# Changing an antibody against a Dictyostelium EF1B exchange domain

The target is the Dictyostelium translation elongation factor EF1B beta/delta subunit guanine nucleotide exchange domain-containing protein.

Target sequence: MHKTSVIFLISPATEETNIQDVEKNIKNIKMDGLTWGEFRKEPLTGKLSRLRALAVVDNKTSVDDLEEKINNMDLVQSVDIEAMSEI

Starting antibody Fv, numbered sequentially along each chain: VH: EVQLVQSGAEVKKPGESLKISCKGSGYTFTNYAIGWVRQMPGKGLEWMGVINPRISYTRYSPSFQGQVTISADKSISTAYLQWSSLKASDTAMYYCARGGEIGSEGYYFDNMDVWGKGTTVTVSS VL: QSVLTQPPSASGTPGQRVTISCSGSSSNIGPKFVYWYQQLPGTAPKLFIYRDDQRPSGVPDRFSGSKSGTSASLAISGLRSEDEADYYCAARDKNAVKLVFGTGTKVTVL

Predicted starting complex, target first:
Amino acid sequence: MHKTSVIFLISPATEETNIQDVEKNIKNIKMDGLTWGEFRKEPLTGKLSRLRALAVVDNKTSVDDLEEKINNMDLVQSVDIEAMSEI
Amino acid sequence: EVQLVQSGAEVKKPGESLKISCKGSGYTFTNYAIGWVRQMPGKGLEWMGVINPRISYTRYSPSFQGQVTISADKSISTAYLQWSSLKASDTAMYYCARGGEIGSEGYYFDNMDVWGKGTTVTVSS
Amino acid sequence: QSVLTQPPSASGTPGQRVTISCSGSSSNIGPKFVYWYQQLPGTAPKLFIYRDDQRPSGVPDRFSGSKSGTSASLAISGLRSEDEADYYCAARDKNAVKLVFGTGTKVTVL
Repeated sequence: MHKTSVIFLISPATEETNIQDVEKNIKNIKMDGLTWGEFRKEPLTGKLSRLRALAVVDNKTSVDDLEEKINNMDLVQSVDIEAMSEI
Repeated sequence: EVQLVQSGAEVKKPGESLKISCKGSGYTFTNYAIGWVRQMPGKGLEWMGVINPRISYTRYSPSFQGQVTISADKSISTAYLQWSSLKASDTAMYYCARGGEIGSEGYYFDNMDVWGKGTTVTVSS
Repeated sequence: QSVLTQPPSASGTPGQRVTISCSGSSSNIGPKFVYWYQQLPGTAPKLFIYRDDQRPSGVPDRFSGSKSGTSASLAISGLRSEDEADYYCAARDKNAVKLVFGTGTKVTVL
């Protein structure tokens, strides 16, 4: 079974959004074939920050559906995929 | 100078295939997403989709999913938009636009700071 | 499909303030950043406002963006003849990772 690493870049909804709450909510996402890896918090210009999240998925996981699920979260402004690599 | 250079105007008949191009220069092509935007004559802007050319990851607007193919050849810094079978309703101006730098605060495709001049596609029966 | 609704036209005389509305929903403008693009006749669009109210370098400060609830607004103060153009709002939508453009507003300088 092939696995793919995916790195998501996730922006919190606002400057006031607690990034630890964003991480907690994303970690609570459950999908067949999905395993969460490391989360890293990164500062941006001004008071903004982002969350870099590693997901490992297999052929049962729709990456598009996962991205869409993250995008729909109230604490999330935006989600982008930085990298994907078969492992 | 950062540029997106689009291929020339096209005049086609319904049922023909077409692949138009968007070549990026003056920057690291694989660090930026490329989006495609349609503008039908006298109408507004319609977002078609986007590609991350480093990993060939694409997302389409629901209206365009299955209707076009977005691709890229990073070895020549070029993105493509293609149709397998054109319709008269595909007559429009097609823009490519560079999104923000991947991984930056500029956001993937909604911060489109560099645009091509467009490719006019005319499909007449 | 989701759409952001703008008035089809707006007009003013030189020096006046013109505002352009962009009506959306809780799936887009409410939670998501709003962008504005200017399109001069016969040219590609140009980014004028990002992240609700920020101006890129080179955009005059007489252009300002704002958001309230599920609606956004572009204001042009000190209207000039070179501002005659089409203006489009844009935002992401919660139902998909996709951009939605507004219907567009043609600004005429009288």

All structures, and all gains or losses in binding, were computed rather than measured.

## Round 1: Light-chain A96N

The predicted effect of light-chain A96N on binding was neutral. In CDR-L3, Ala96 had only grazed Glu68 on a target helix, whereas Asn96 hydrogen-bonded to target Asn71 through its backbone. Heavy-chain Arg59 also gained salt bridges to target Asp64 and Glu68. The extra contacts brought no clear benefit, and the starting antibody remained the working design.

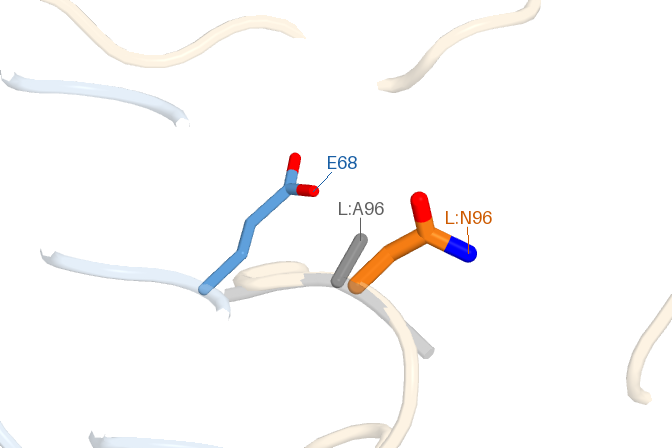
Light-chain A96N near target Glu68, with the old side chain in gray, the new one in orange and the target in blue. The close-ups each come from a single predicted structure, whose polar contacts are dashed; the text goes by what most predictions agree on, which may be fewer bonds.

## Round 2: Light-chain F33T

Following light-chain F33T, the modelled complex was less stable. Phe33 in CDR-L1 lay against target Gln77 and hydrogen-bonded to it through the backbone. Threonine kept both interactions, so the contacts alone do not explain the drop. An aromatic ring may cover Gln77 or support the loop better than a small side chain. Phe33 stayed.

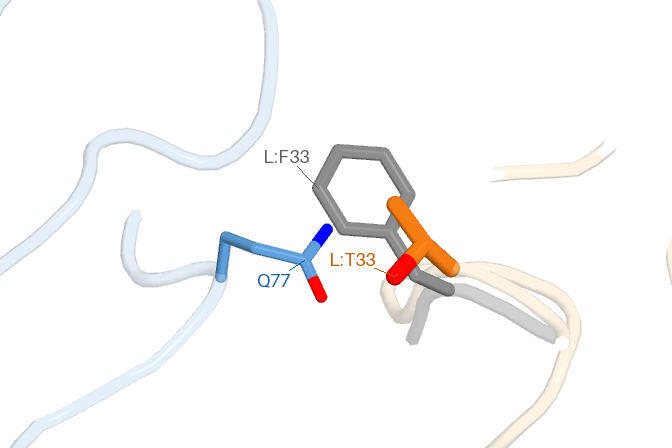
Light-chain F33T beside target Gln77.

## Round 3: Heavy-chain E105W

Heavy-chain E105W was predicted to bind better than the working design. Glu105 in CDR-H3 had rested against target Leu44 and Thr45, with a hydrogen bond to the latter. Tryptophan spread across target Thr14, Glu15, Leu44, Leu48 and Gln77 and hydrogen-bonded to the backbone of Pro12.

A broad ring with an NH donor probably suits this partly greasy patch better than a carboxylate. Light-chain Arg92 lost its salt bridge to target Asp80, but heavy-chain Gly103 gained a backbone hydrogen bond there. E105W was carried forward.

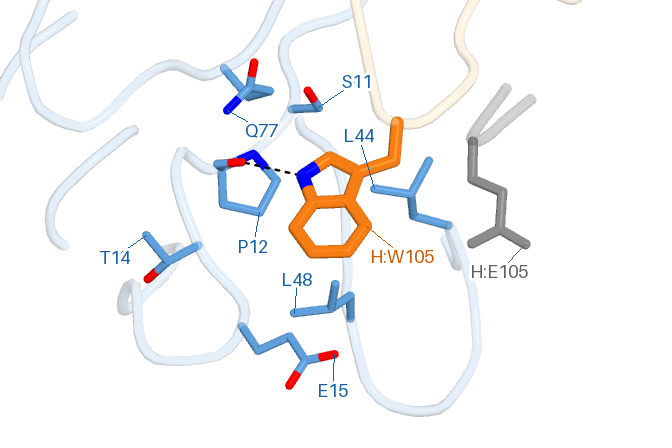
Heavy-chain E105W among target Ser11, Pro12, Thr14, Glu15, Leu44, Leu48 and Gln77, with the old binder laid onto the new pose.

## Round 4: Light-chain P31T

With light-chain P31T in place, the modelled binder appeared to underperform the working design. Pro31 in CDR-L1 had made a backbone hydrogen bond to target Gln77, which threonine merely brushed. Heavy-chain Trp105 also slipped off target Leu44 and Gln77 and toward Ser11, suggesting that the disturbance spread beyond one loop. Proline was retained.

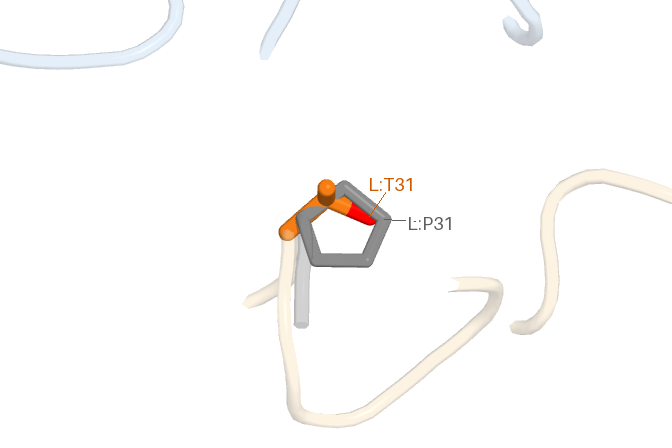
Light-chain P31T, with no target residue close enough to be drawn.

## Round 5: Heavy-chain R54K and Y57E, light-chain N95F

Heavy-chain R54K and Y57E with light-chain N95F left the predicted hold on the target far looser. The variant could not be placed reliably, so its contacts are unknown.

Heavy-chain Arg54 and light-chain Asn95 had been marginal to the interface, but Tyr57 in CDR-H2 had hydrogen-bonded to target Asp64 and Glu67 and leaned on Ile81 and Met84. Glutamate could be repelled by those acids, though no change was isolated. None was kept.

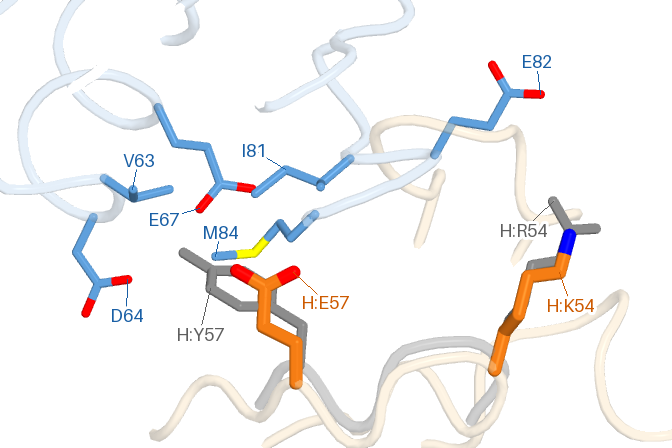
Heavy-chain Y57E and R54K laid onto the earlier pose, near target Val63, Asp64, Glu67, Ile81, Glu82 and Met84.

## Round 6: Heavy-chain S104V

The computed effect of heavy-chain S104V was detrimental. Ser104 in CDR-H3 sat loosely among target Ser11, Leu44, Arg50, Ser78 and Asp80. Valine skimmed only Ser11 and Asp80, and neighboring heavy-chain Trp105 lost touch with target Leu44. A branched side chain may be awkward at this point in the loop, and serine stayed.

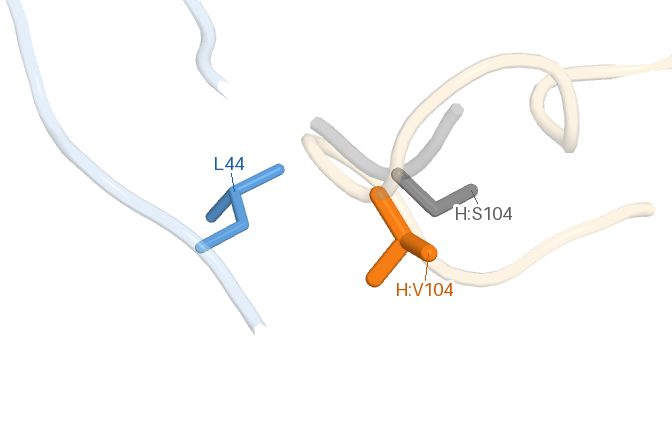
Heavy-chain S104V near target Leu44.

## Round 7: Heavy-chain Y57R

Following heavy-chain Y57R, the complex was predicted to be more stable. Arginine replaced the tyrosine's hydrogen bonds to target Asp64 and Glu67 with salt bridges, staying against Ile81 while giving up Met84. A long, positive side chain plausibly suits this spot because it can lie along the strand and still reach the acidic helix. Y57R joined E105W in the working design.

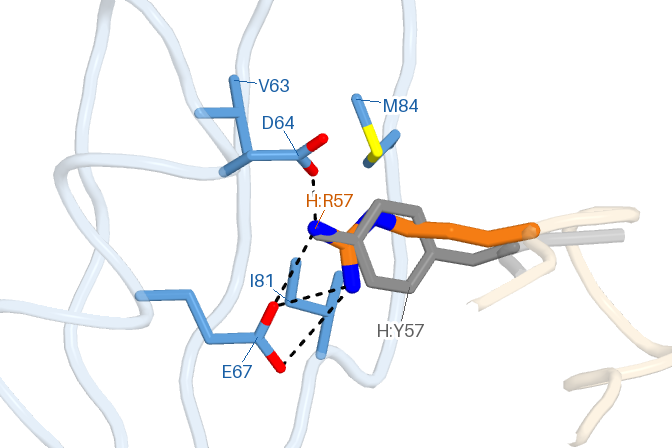
Heavy-chain Y57R with target Val63, Asp64, Glu67, Ile81 and Met84.

## Round 8: Heavy-chain R57Y, S104V and W105E

Heavy-chain R57Y, S104V and W105E together gave far worse predicted binding than the working design. Tyr57 returned to hydrogen bonds in place of salt bridges. Glu105 only grazed target Arg50, abandoning the patch that tryptophan had covered, while Val104 made a backbone hydrogen bond to Arg50.

The set undid both earlier gains and added a change that had been unfavorable alone, so the result agreed with the preceding rounds. It was discarded.

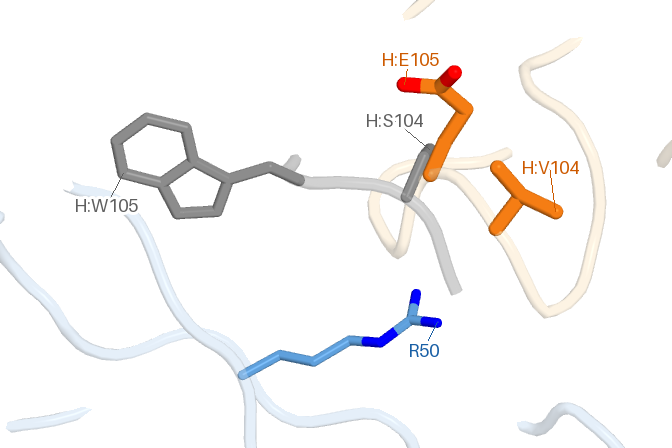
Heavy-chain W105E and S104V near target Arg50, with the old binder laid onto the new pose.

## Round 9: Heavy-chain R59I and G103Y, light-chain F33V

With heavy-chain R59I and G103Y and light-chain F33V in place, the modelled binder fell far short of the working design. Ile59 in CDR-H2 could not replace the arginine's salt bridges to target Glu67 and Glu68. Tyr103 in CDR-H3 lost the glycine's backbone hydrogen bonds to target Arg50 and Asp80, and heavy-chain Trp105 lost its bond to Pro12.

Light-chain Val33 still contacted target Gln77. Any of the changes could have contributed, and all were dropped.

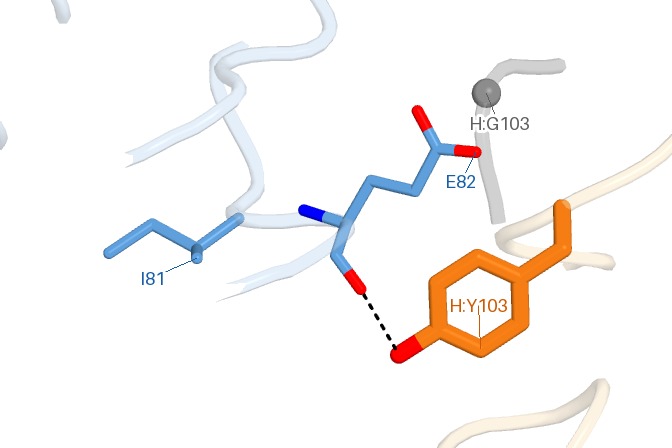
Heavy-chain G103Y near target Ile81 and Glu82, with the old binder laid onto the new pose.

## Round 10: Heavy-chain R59N, E101L and S104D

Heavy-chain R59N, E101L and S104D left the computed grip on the target much weaker. Asn59, shorter than arginine and uncharged, hardly reached target Glu67. In CDR-H3, Leu101 lost the glutamate's faint contact with target Asp80, and Asp104 just brushed Ser11 and Leu44. Losing the Arg59 salt bridges was a plausible cause, though not an isolated one. The working design stood.

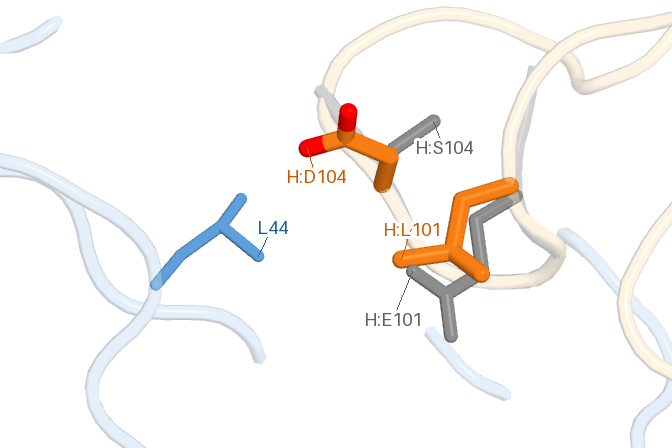
Heavy-chain S104D and E101L, with target Leu44.

## Round 11: Light-chain F33D

The predicted effect of light-chain F33D was strongly detrimental. No trustworthy bound arrangement emerged, so the fate of the contacts with target Gln77 is unknown. Together with F33T, this suggested that the position prefers a large nonpolar side chain and tolerates a small charged one especially poorly. Phe33 was kept.

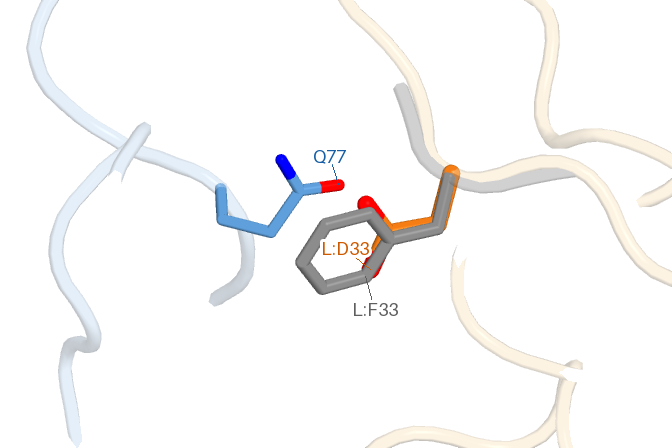
Light-chain F33D laid onto the earlier pose, beside target Gln77.

## Round 12: Heavy-chain G103L

Following heavy-chain G103L, the modelled complex was far less stable. Leucine kept the backbone hydrogen bond to target Arg50 but lost the one to Asp80. Heavy-chain Trp105 came away from target Pro12, Glu15 and Gln77, and light-chain Arg92 regaining its salt bridge to Asp80 did not compensate.

As with tyrosine in round 9, bulk here coincided with a poorly seated tryptophan. Glycine, which stayed, probably lets CDR-H3 lie close to the target's strands.

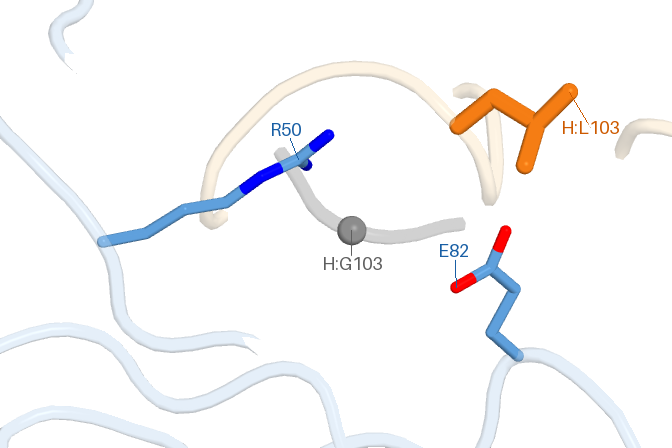
Heavy-chain G103L near target Arg50 and Glu82, with the old binder laid onto the new pose.

## Round 13: Heavy-chain S104A

Heavy-chain S104A came out about equal to the working design in predicted binding. Alanine kept the same glancing contacts with target Ser11, Leu44, Arg50, Ser78 and Asp80. Set beside the valine result, this suggested that small size matters more than the hydroxyl. With nothing gained, serine remained.

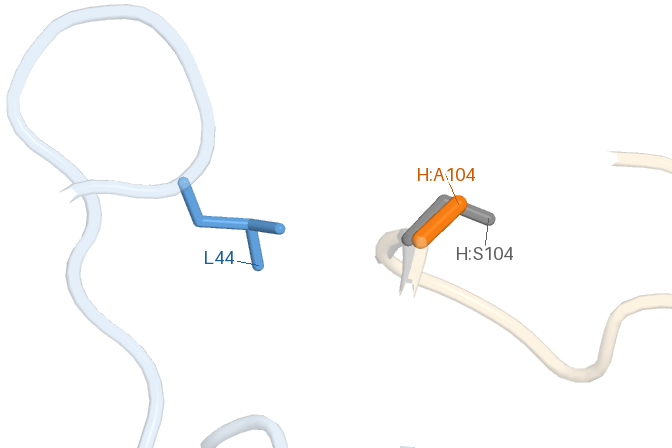
Heavy-chain S104A near target Leu44.

## Round 14: Light-chain P31I

With light-chain P31I in place, the modelled binder appeared to match the working design. Isoleucine preserved the backbone hydrogen bond to target Gln77 that threonine had lost. The proline ring therefore seemed dispensable as long as that bond survived, although the contacts do not show why the two branched residues differed. Pro31 stayed.

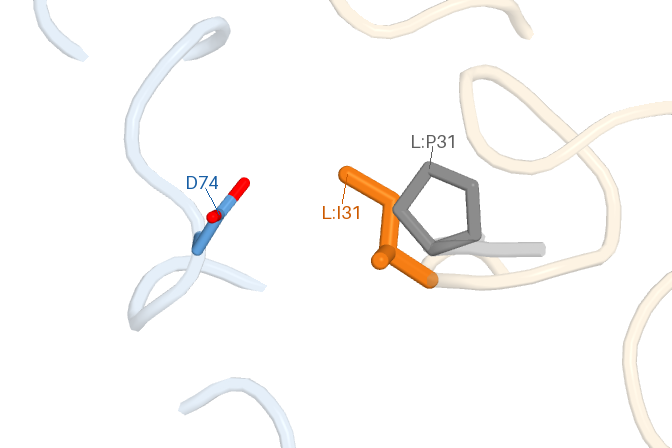
Light-chain P31I near target Asp74.

## Round 15: Heavy-chain R54E, R57Q and Y107D

Heavy-chain R54E, R57Q and Y107D left the predicted hold on the target tighter. Glu54 in CDR-H2 gave up the arginine's salt bridge to target Glu82, and Asp107 in CDR-H3 gave up the tyrosine's contacts with Glu67, Ser78 and Val79. Neither new residue engaged the target steadily. Gln57 traded salt bridges for a hydrogen bond to target Glu67 and stayed against Ile81.

Meanwhile, heavy-chain Arg59 gained a salt bridge and a backbone-directed hydrogen bond to target Asp64, and settled against Glu68. Removing nearby positive charge may have helped it do so, but the contacts do not fully explain the gain, and no single change can be credited. All three were carried forward.

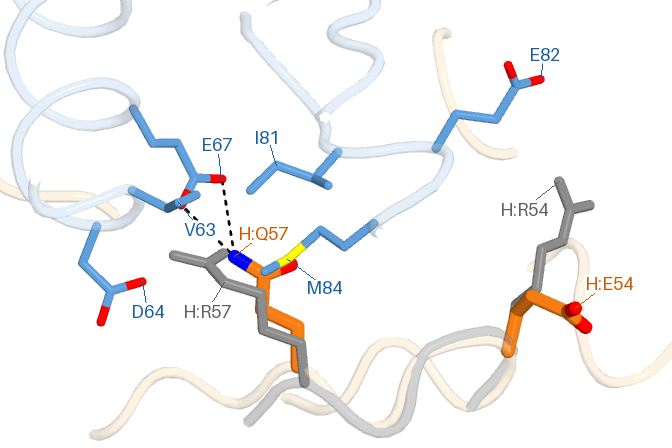
Heavy-chain R57Q and R54E with target Val63, Asp64, Glu67, Ile81, Glu82 and Met84.

## Round 16: Heavy-chain R59V

The computed effect of heavy-chain R59V was severely detrimental, and the variant had no dependable placement on the target. Arg59 had formed salt bridges with target Asp64, Glu67 and Glu68, which a short, uncharged valine cannot do. This lone change supported the suspicion from rounds 9 and 10 that the arginine anchors the antibody to the helix. It was retained.

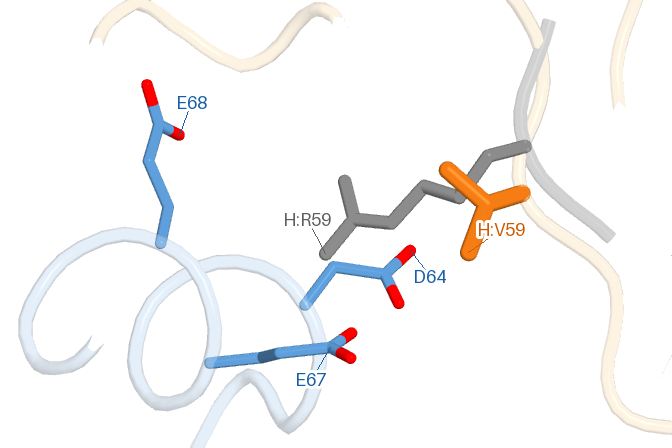
Heavy-chain R59V facing target Asp64, Glu67 and Glu68.

## The final design and what the target wants

The best design came from round 15 and differed from the start by heavy-chain R54E, Y57Q, E105W and Y107D. It was predicted to bind far better than the starting antibody, with a confidently modelled interface.

Final sequence: VH: EVQLVQSGAEVKKPGESLKISCKGSGYTFTNYAIGWVRQMPGKGLEWMGVINPEISQTRYSPSFQGQVTISADKSISTAYLQWSSLKASDTAMYYCARGGEIGSWGDYFDNMDVWGKGTTVTVSS VL: QSVLTQPPSASGTPGQRVTISCSGSSSNIGPKFVYWYQQLPGTAPKLFIYRDDQRPSGVPDRFSGSKSGTSASLAISGLRSEDEADYYCAARDKNAVKLVFGTGTKVTVL

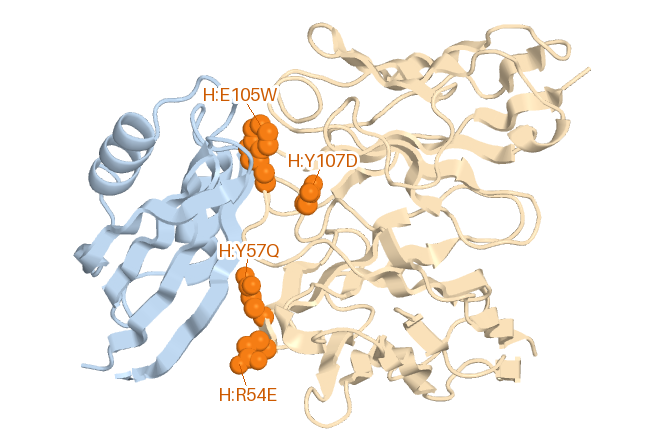
The final complex, with the target in pale blue, the binder in pale orange and side chains that differ from the start as orange spheres.

At the target's acidic helix, the predictions favor arginine at heavy-chain position 59, facing Asp64, Glu67 and Glu68. Beside it, heavy-chain position 57 suited a long hydrogen-bond donor that reached target Glu67 while resting on Ile81: arginine on its own, or glutamine alongside R54E and Y107D.

Over the target patch around Pro12, Leu44 and Leu48, they favor tryptophan at heavy-chain position 105, preceded by glycine at 103 and a small serine or alanine at 104. At target Gln77, they favor light-chain Phe33 and a residue at 31, proline or isoleucine, that keeps the backbone hydrogen bond. Light-chain Lys32 and Lys94 also held the target's Asn71 to Gln77 stretch, but were never varied.

The predictions argue against short, uncharged replacements for heavy-chain Arg59, bulk at heavy-chain 103, valine at heavy-chain 104, threonine at light-chain 31, and small polar or acidic residues at light-chain 33. Keeping the arginine and tryptophan well seated appeared to matter more than simply adding contacts.